# A nanobody on the helical face of ribosomal protein bS6c

Let us begin with the surface that the nanobody covers: two helical stretches and an adjoining loop on the small ribosomal subunit protein bS6c from Pyropia yezoensis. The helices offer a patch of methionine, leucine and aromatic side chains, with polar and charged groups close by.

Here is the target: MLTAENIQLNCYETVYILKSDLNEDKTLSIINDYKSMLTNGGAKNIVLQHRGRRHLSYTINDYHDGIYVQVNYEGNGQLVKSFEKSLRFDDNIIRYLTNKQKRNIKKDS

And here is the starting nanobody: QLQLVESGGGLVQAGGSMRLSCAASRNIAYMLVGWHRQAPGKQRELVAKILVTTTDYADSVKGRFTISRDNTKNTVYLQMNSLKVEDTAVYYCAALDWGTSEDYWGQGTQVTVSS

This is the structural model for those sequences.
Amino acid sequence: MLTAENIQLNCYETVYILKSDLNEDKTLSIINDYKSMLTNGGAKNIVLQHRGRRHLSYTINDYHDGIYVQVNYEGNGQLVKSFEKSLRFDDNIIRYLTNKQKRNIKKDS
Amino acid sequence: QLQLVESGGGLVQAGGSMRLSCAASRNIAYMLVGWHRQAPGKQRELVAKILVTTTDYADSVKGRFTISRDNTKNTVYLQMNSLKVEDTAVYYCAALDWGTSEDYWGQGTQVTVSS
């Protein structure tokens, strides 16, 4: 059993969609800020992919396209909860979705 | 437990300037921090927020208000310029703590803009 600190990590993938009318500098600033927040919150093995501007299958808040960002990372459930709460309160974010994978953890015996 | 204390409010003439401070009891460098206000008879509204470096403002204050942070003092500021009577409200500081996923709120500071 590990210490009171939760070191059991799961693999997550969060896709978040930014408003398409953000300028490039602001888009990059937001992306970097969330990466910094993930790192500071204990995320490991962060892989970020700027998926570019894509057409939405339906209009969200009068937006027909969005800027897709995919982030793969390892973290605990609290980290994911905090990340998603930040995304929810950020009006630059149209939508987000986190895919939780089955745990692939190495246990210390 | 995070404590937030607002200060800097008071009475100011329209067209004037004022700076609000939100002092935190511990490091808030990687927290989403925002200033909200509640005018008499109105709902509380977000005025400005800062992620880590990225800032956003309500349309009604763009170009007049600036949010910033000083992480060495665990303090977030709201610089308010070209104040209008419509800016009269109680201003609240709020932070989202990633450790607990809880919102923390200050007690508020009154800003009164006289014509």
């Amino acid at each position: 059993m590990l210490t009171a600190e939760n070191i059991q990590l799961n693999c997550y993938e969060t896709v978040y969609i930014l408003k398409s009318d953000l300028n490039e500098d602001k888009t990059l600033s937001i992306i970097n800020d969330y990466k910094s927040m993930l790192t500071n919150g204990g995320a490991k093995n962060i892989v970020l992919q700027h998926r570019g501007r894509r057409h939405l299958s339906y209009t969200i808040n009068d937006y027909h396209d969005g800027i897709y960002v995919q982030v793969n990372y390892e973290g605990n459930g609290q980290l994911v909860k905090s990340f998603e709460k930040s995304l929810r309160f950020d009006d630059n974010i149209i939508r987000y979705l986190t895919n939780k994978q089955k745990r692939n953890i190495k246990k210390d015996s | 437990q995070l404590q937030l204390v607002e200060s800097g409010g008071g009475l100011v003439q329209a067209g004037g300037s004022m700076r609000l401070s939100c002092a935190a009891s511990r490091n808030i460098a990687y927290m989403l921090v925002g200033w909200h206000r509640q005018a008499p008879g109105k709902q509380r509204e977000l005025v400005a927020k800062i992620l880590v470096t990225t800032t956003d403002y309500a349309d009604s204050v763009k170009g007049r208000f600036t949010i910033s942070r000083d992480n060495t003092k665990n303090t977030v500021y709201l610089q308010m310029n070209s104040l209008k009577v419509e800016d009269t409200a109680v201003y609240y500081c709020a932070a989202l703590d990633w450790g607990t996923s809880e919102d923390y709120w200050g007690q508020g500071t009154q800003v009164t803009v006289s014509s």

Numbering runs sequentially along each chain, rather than by an antibody scheme. Every structure and binding effect we discuss is computed, and none is measured.

At the outset, the binder's CDR1 rests against target Ser36 and Asn40. CDR2 gathers around target Asp33 and reaches the loop at Asp90. CDR3 sets its Trp98 between the two helices and pairs its Asp103 with target Lys85. Each candidate makes one replacement in the best design so far and is compared with that design.

## 1. p.Gly99Ser

We start in CDR3 with p.Gly99Ser, which is predicted to be neutral. Glycine only grazes target Gln78, and serine does the same. The added hydroxyl appears to find no partner, and the starting design stays.

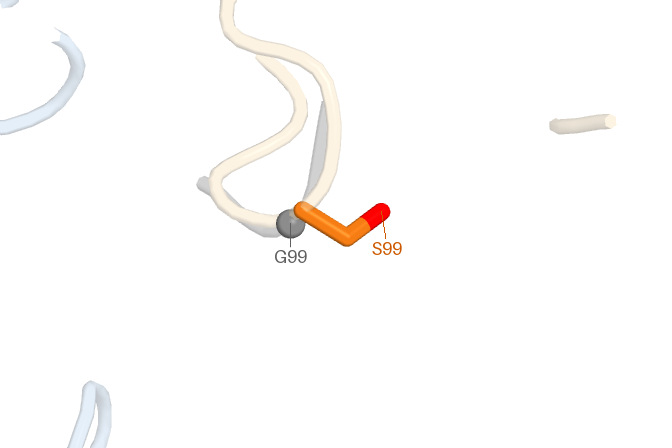
Binder p.Gly99Ser, with the old side chain gray and the new one orange; target residues, blue in close-ups, are too distant to appear here. These views use one predicted model apiece and draw its polar contacts as dashes; some don't hold up in repeat predictions, and the text doesn't count them.

## 2. p.Thr54Ile

With p.Thr54Ile in CDR2, predicted affinity falls sharply. Threonine lies against target Lys26 and Ile30 and hydrogen-bonds to Ser29 and Asp33. Isoleucine keeps the branched shape but lacks the hydrogen-bonding hydroxyl. That is a plausible cause, although this candidate cannot be placed reliably on the target.

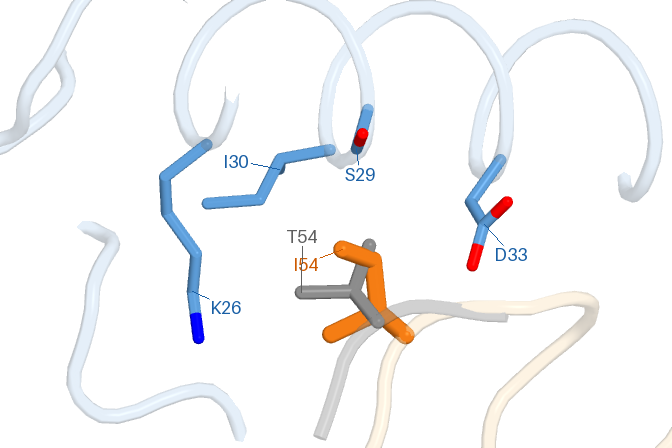
Binder p.Thr54Ile beside target Lys26, Ser29, Ile30 and Asp33.

## 3. p.Tyr30Ala

Moving to CDR1, p.Tyr30Ala is predicted to be beneficial and is carried forward. Tyrosine touches target Ser36 and Asn40, whereas alanine keeps only Asn40. Elsewhere, binder Lys49 gains a hydrogen bond to the backbone of target Phe89, and binder Leu96 meets target Ser82. Binder Thr53 and Thr54 lose their bonds to target Ser29. The benefit may therefore come from a resettling of the whole interface.

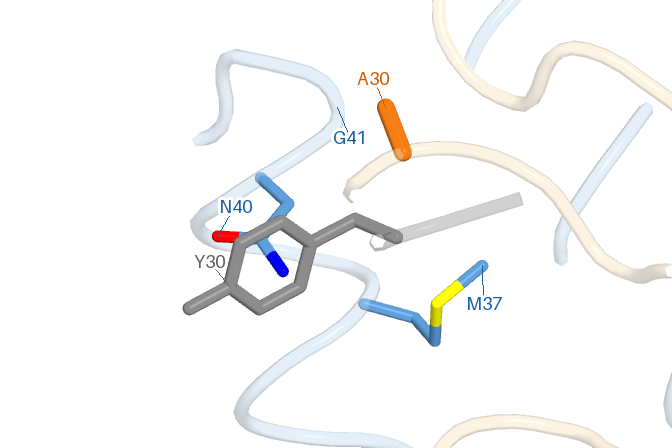
Binder p.Tyr30Ala near target Met37, Asn40 and Gly41, with the old binder laid onto the new pose.

## 4. p.Leu32Val

The candidate with p.Leu32Val, also in CDR1, is expected to be a weaker binder. Leucine rests on target Ser86, while the shorter valine only skims Met37 and Ser86. Binder Leu96 also loses touch with target Ser82. Looser packing seems to outweigh a new backbone hydrogen bond from binder Thr55 to target Lys26.

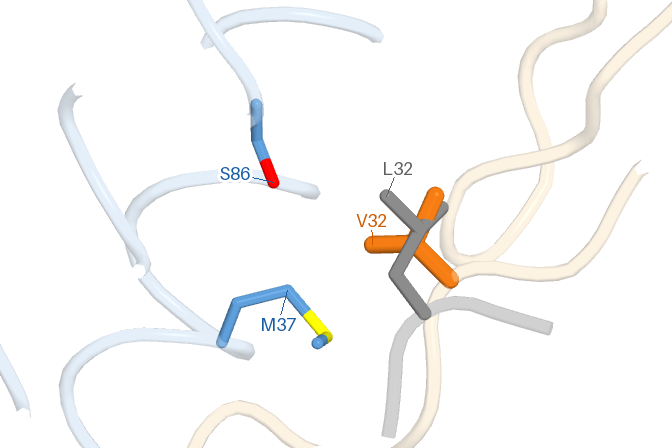
Binder p.Leu32Val with target Met37 and Ser86.

## 5. p.Trp98Phe

Next comes p.Trp98Phe in CDR3, and the predicted effect is strongly negative. Look at what surrounds the tryptophan: target Tyr34, Met37 and Leu38 on one helix, and Leu79, Ser82, Phe83 and Ser86 on the other. Its side chain also hydrogen-bonds to Ser86. Phenylalanine is smaller and cannot make that bond, which may matter, but there is no dependable pose to inspect.

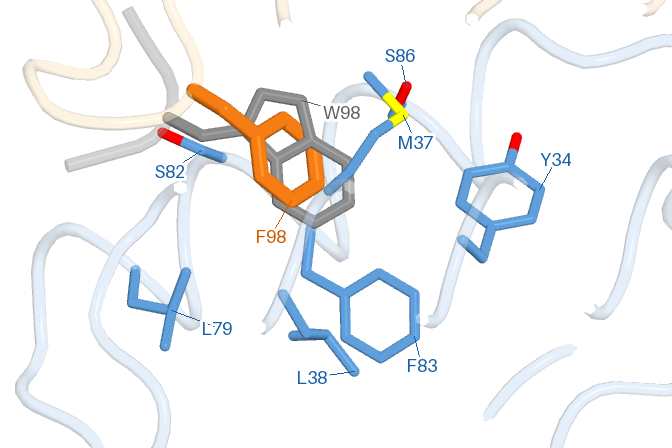
Binder p.Trp98Phe among target Tyr34, Met37, Leu38, Phe83 and Ser86.

## 6. p.Leu96Ile

Nearby in CDR3, p.Leu96Ile ranks far lower. Leucine lies against target Ser82 and Lys85, while the placement of the isoleucine candidate is uncertain. These side chains are isomers, so we might suspect shape: isoleucine branches right beside the backbone, where it may fit poorly.

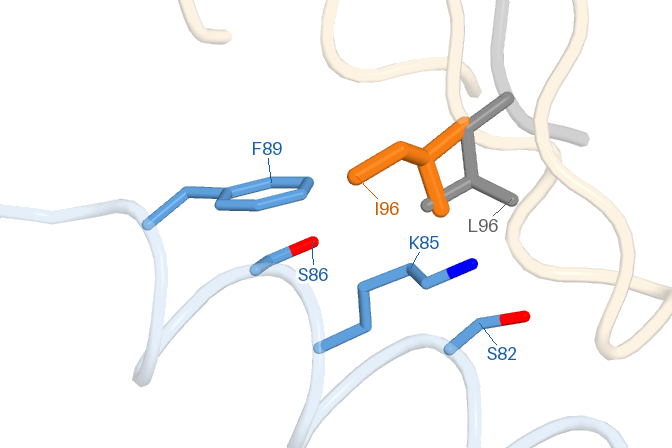
Binder p.Leu96Ile facing target Ser82, Lys85, Ser86 and Phe89.

## 7. p.Trp98Tyr

The replacement p.Trp98Tyr is predicted to be strongly deleterious. It removes the tryptophan that spans both target helices and bonds to Ser86, and no trustworthy pose emerges. Tyrosine does offer a ring and a hydrogen-bond donor, but in this design they apparently do not suffice.

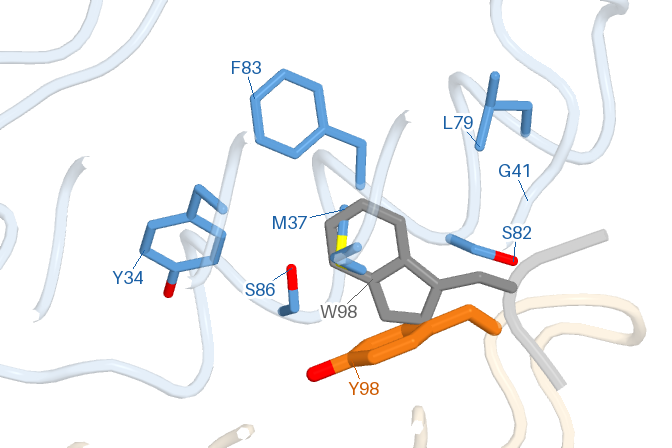
Binder p.Trp98Tyr among target Tyr34, Met37, Leu79, Phe83 and Ser86.

## 8. p.Ala30Ser

Back in CDR1, predicted affinity falls with p.Ala30Ser. Both alanine and serine sit against target Asn40, and binder Thr55 gains a backbone hydrogen bond to target Lys26. The contacts do not explain the decline. Alanine stays.

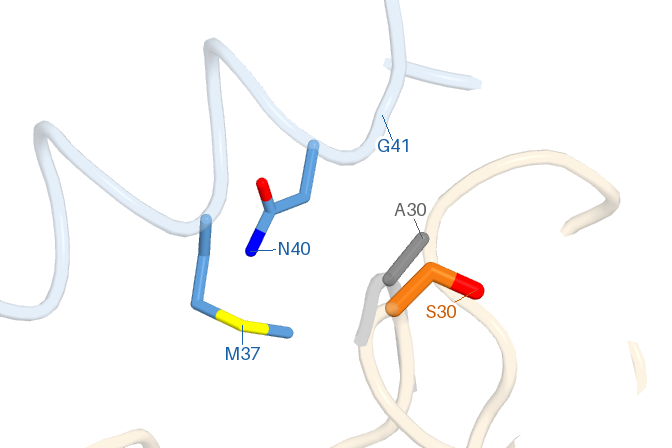
Binder p.Ala30Ser near target Met37, Asn40 and Gly41.

## 9. p.Gly99Ala

The candidate carrying p.Gly99Ala is expected to be a stronger binder and becomes the best design so far. Glycine now brushes target Gly41, Asn76, Gln78 and Leu79. Alanine makes a firmer contact with Gly41, although binder Leu96 loses target Ser82. A methyl group plausibly suits the exposed backbone at a target glycine better than the more polar serine, which makes no difference in the starting design.

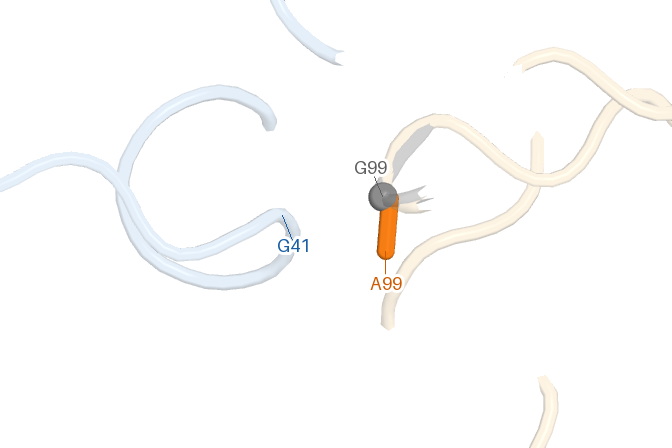
Binder p.Gly99Ala next to target Gly41.

## 10. p.Thr53Arg

In CDR2, p.Thr53Arg has a strongly negative predicted effect. Threonine hydrogen-bonds to target Asp33 through both side chain and backbone. Arginine keeps the backbone bond and forms a salt bridge there. Binder Lys49 also trades its bond to target Phe89 for a salt bridge with Asp90. These contacts look attractive, but perhaps exposed charge pairs and a flexible arginine cannot substitute for a compact, well-placed hydroxyl.

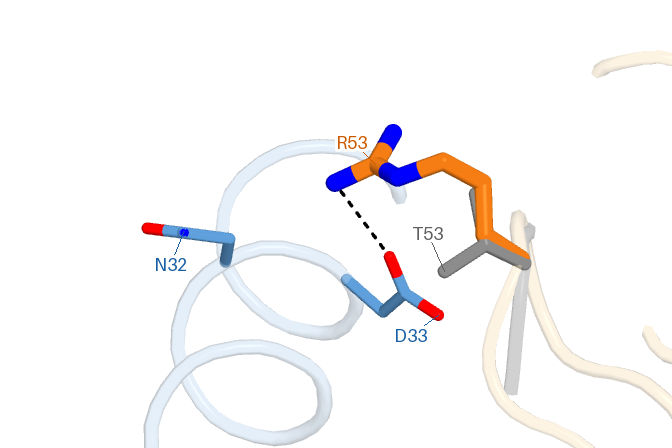
Binder p.Thr53Arg with target Asn32 and Asp33.

## 11. p.Leu51Trp

Staying in CDR2, we find that p.Leu51Trp ranks much lower. Leucine nestles against target Asp33, Tyr34 and Met37. Tryptophan is probably too bulky for that space, though without a reliable pose we cannot point to a particular clash.

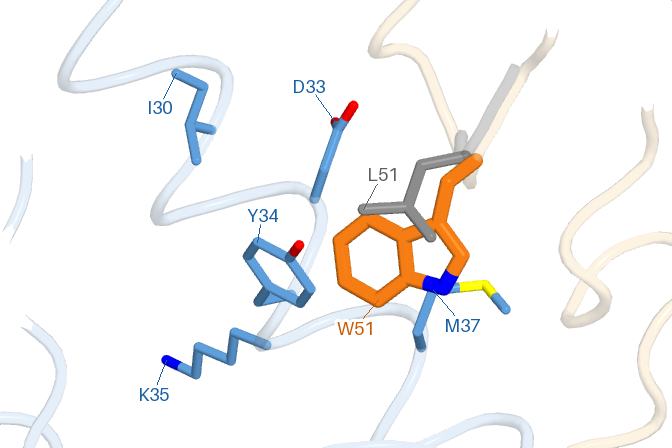
Binder p.Leu51Trp laid onto the earlier design's pose, near target Ile30, Asp33, Tyr34 and Met37.

## 12. p.Ala99Tyr

Predicted affinity falls steeply with p.Ala99Tyr in CDR3. Alanine fits against target Gly41, whereas the tyrosine candidate finds no convincing position on the target. A reasonable reading is that this spot has room for a small side chain but not for an aromatic ring.

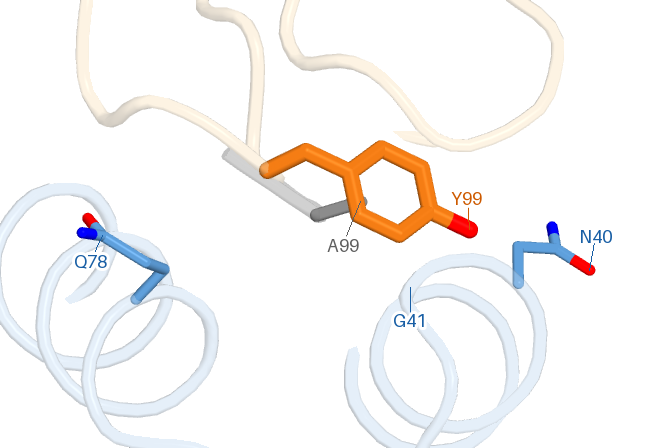
Binder p.Ala99Tyr laid onto the earlier design's pose, beside target Asn40, Gly41 and Gln78.

## 13. p.Leu32Pro

With p.Leu32Pro in CDR1, predicted affinity rises, and we carry the replacement forward. By now leucine only skims target Met37 and Ser86, while proline settles against Met37. Binder Thr53 and Thr54 regain their hydrogen bonds to target Ser29, and binder Leu96 again meets target Ser82.

In exchange, binder Ala29 loses a backbone bond to target Asn40, and binder Val52 and Trp98 lose contact with target Met37 and Leu79, respectively. Since valine ranks lower at this position, shortening alone is an unlikely explanation. Proline's ring may shape the backbone favorably.

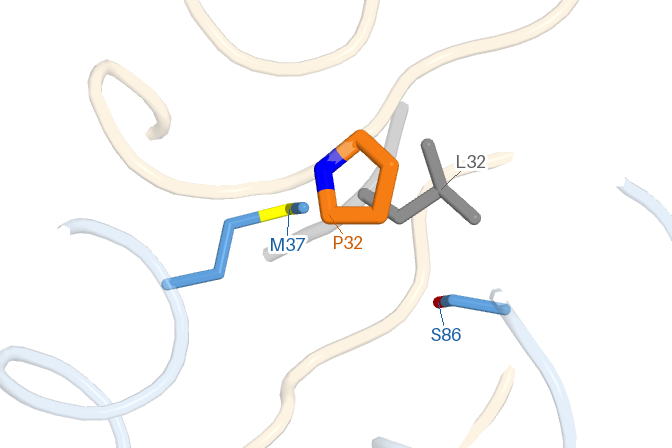
Binder p.Leu32Pro with target Met37 and Ser86.

## 14. p.Ala30Tyr

The reversal p.Ala30Tyr leaves predicted affinity about the same. Tyrosine reaches target Ser36 as well as Asn40. Binder Val52 and Trp98 recover their lost contacts, while binder Ala99 leaves target Gly41. Alanine is retained, but its earlier advantage seems to depend on the surrounding sequence, which now includes Pro32 and Ala99.

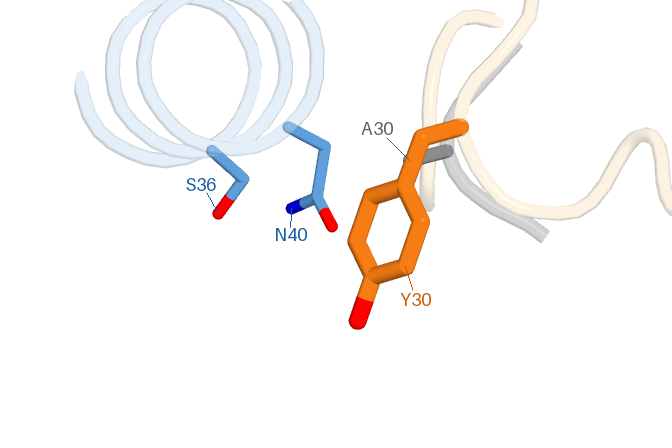
Binder p.Ala30Tyr beside target Ser36 and Asn40.

## 15. p.Leu96Phe

In CDR3, p.Leu96Phe is predicted to be neutral. Phenylalanine touches target Ser82 and Lys85 just as leucine does. A larger side chain is thus tolerated, which supports the idea that isoleucine's difficulty lies in branching beside the backbone. Leucine stays.

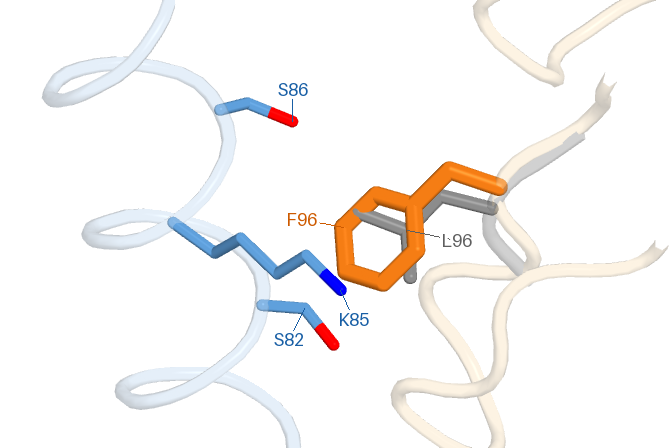
Binder p.Leu96Phe facing target Ser82, Lys85 and Ser86.

## 16. p.Leu51Ser

The candidate with p.Leu51Ser is expected to be a much weaker binder. Serine still touches target Asp33 and Met37 but no longer reaches Tyr34, and binder Thr53 and Thr54 lose their bonds to target Ser29. Taken with the tryptophan result, this suggests that the site needs a hydrophobic side chain of intermediate size.

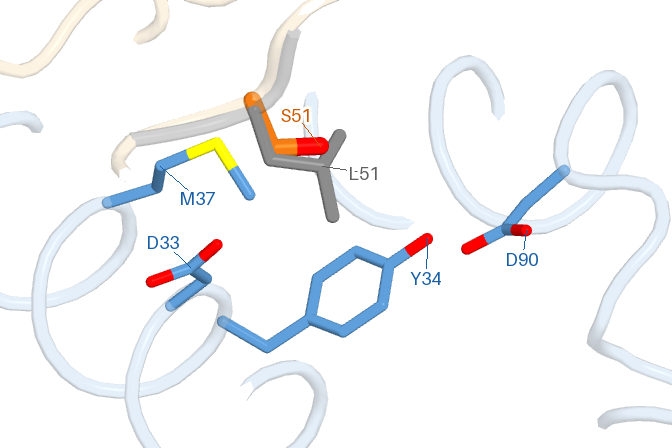
Binder p.Leu51Ser near target Asp33, Tyr34, Met37 and Asp90.

## 17. p.Ala30Ser

We meet p.Ala30Ser again, and this time it ranks about level with the best design so far. Serine keeps alanine's contact with target Asn40 and now adds a hydrogen bond to it, while binder Leu96 loses target Ser82. Having a partner for the hydroxyl may offset the cost we see in candidate 8. Alanine remains.

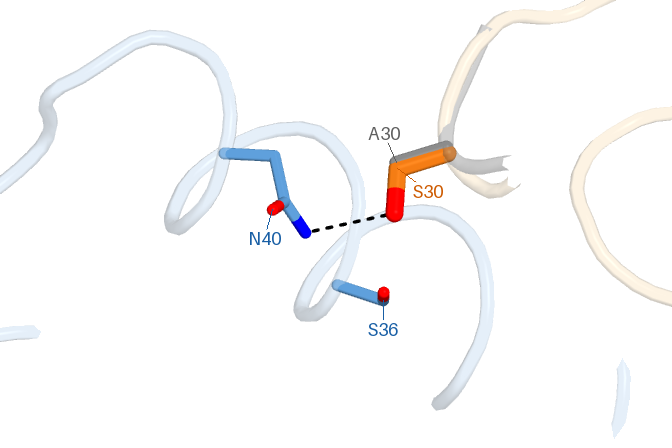
Binder p.Ala30Ser beside target Ser36 and Asn40.

## 18. p.Trp98Tyr

Another repeat, p.Trp98Tyr, now has essentially no predicted effect. Tyrosine keeps the backbone bond to target Ser82, the hydrogen bond to Ser86 and most of the packing, exchanging Tyr34 for Leu79. Compare that with the large drop in candidate 7. The binder has since acquired Ala99 and Pro32, and we cannot separate their roles in this tolerance. Tryptophan is kept.

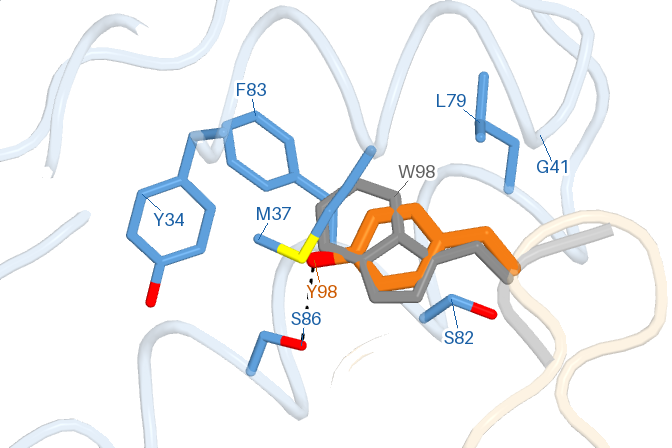
Binder p.Trp98Tyr among target Tyr34, Met37, Leu79, Ser82 and Ser86.

## 19. p.Val52Tyr

In CDR2, p.Val52Tyr is predicted to be strongly deleterious. Valine touches target Asp33 and bonds to it through the backbone. Tyrosine keeps both interactions, reaches target Ser36 and Met37, and hydrogen-bonds to Asn40. Yet binder Thr53, Leu96 and Ala99 lose contacts with target Ser29, Ser82 and Gly41, respectively. The ring may win its local contacts by shifting the rest of the binder unfavorably.

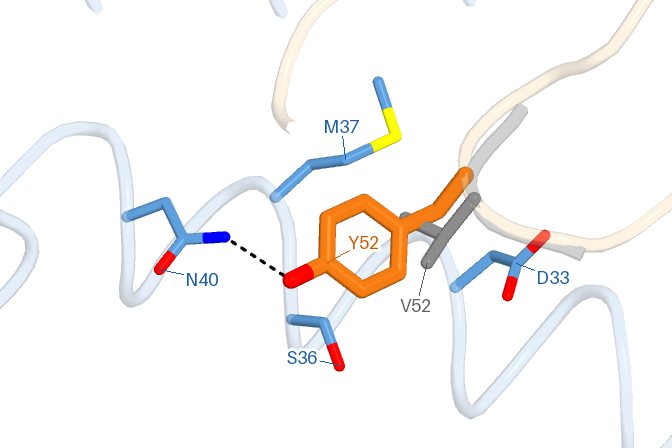
Binder p.Val52Tyr with target Asp33, Ser36, Met37 and Asn40.

## What the target wants from a binder

The best design overall is candidate 13, carrying p.Tyr30Ala + p.Leu32Pro + p.Gly99Ala. It ranks far higher than the starting nanobody, and its interface is predicted with confidence.

Here is its sequence: QLQLVESGGGLVQAGGSMRLSCAASRNIAAMPVGWHRQAPGKQRELVAKILVTTTDYADSVKGRFTISRDNTKNTVYLQMNSLKVEDTAVYYCAALDWATSEDYWGQGTQVTVSS

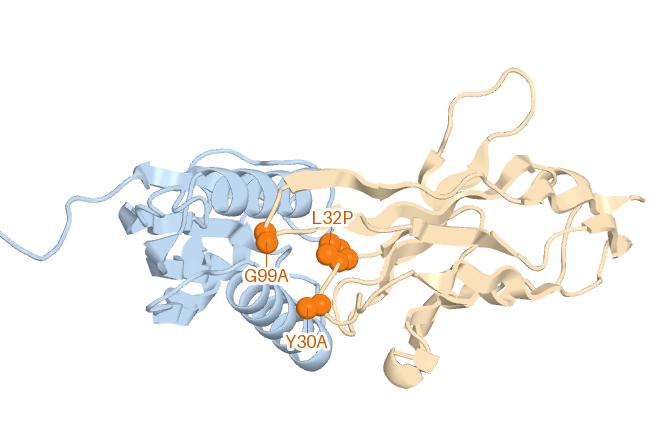
The final complex, with the target pale blue, the binder pale orange and side chains that differ from the start as orange spheres.

So what do the predictions favor? In the binder's CDR3, they favor an aromatic side chain at position 98 that spans the target helices and hydrogen-bonds to target Ser86. Tryptophan is the dependable choice, with tyrosine matching it only in the later design. Binder position 96 accepts leucine or phenylalanine against target Ser82 and Lys85, and position 99 prefers alanine against target Gly41.

In CDR2, they favor leucine at binder position 51 against target Tyr34 and Met37, a compact valine at 52, and threonines at 53 and 54 whose hydroxyls meet target Ser29 and Asp33. In CDR1, they favor proline at 32 against target Met37. Alanine at binder position 30 helps early on, but serine and tyrosine do about as well in the later design.

The predictions argue against large side chains at binder positions 51, 52, 53 and 99, isoleucine at 54 or 96, serine at 51, valine at 32 and phenylalanine at 98. Across this surface they favor a close fit, and an added salt bridge or hydrogen bond is no guarantee of higher predicted affinity.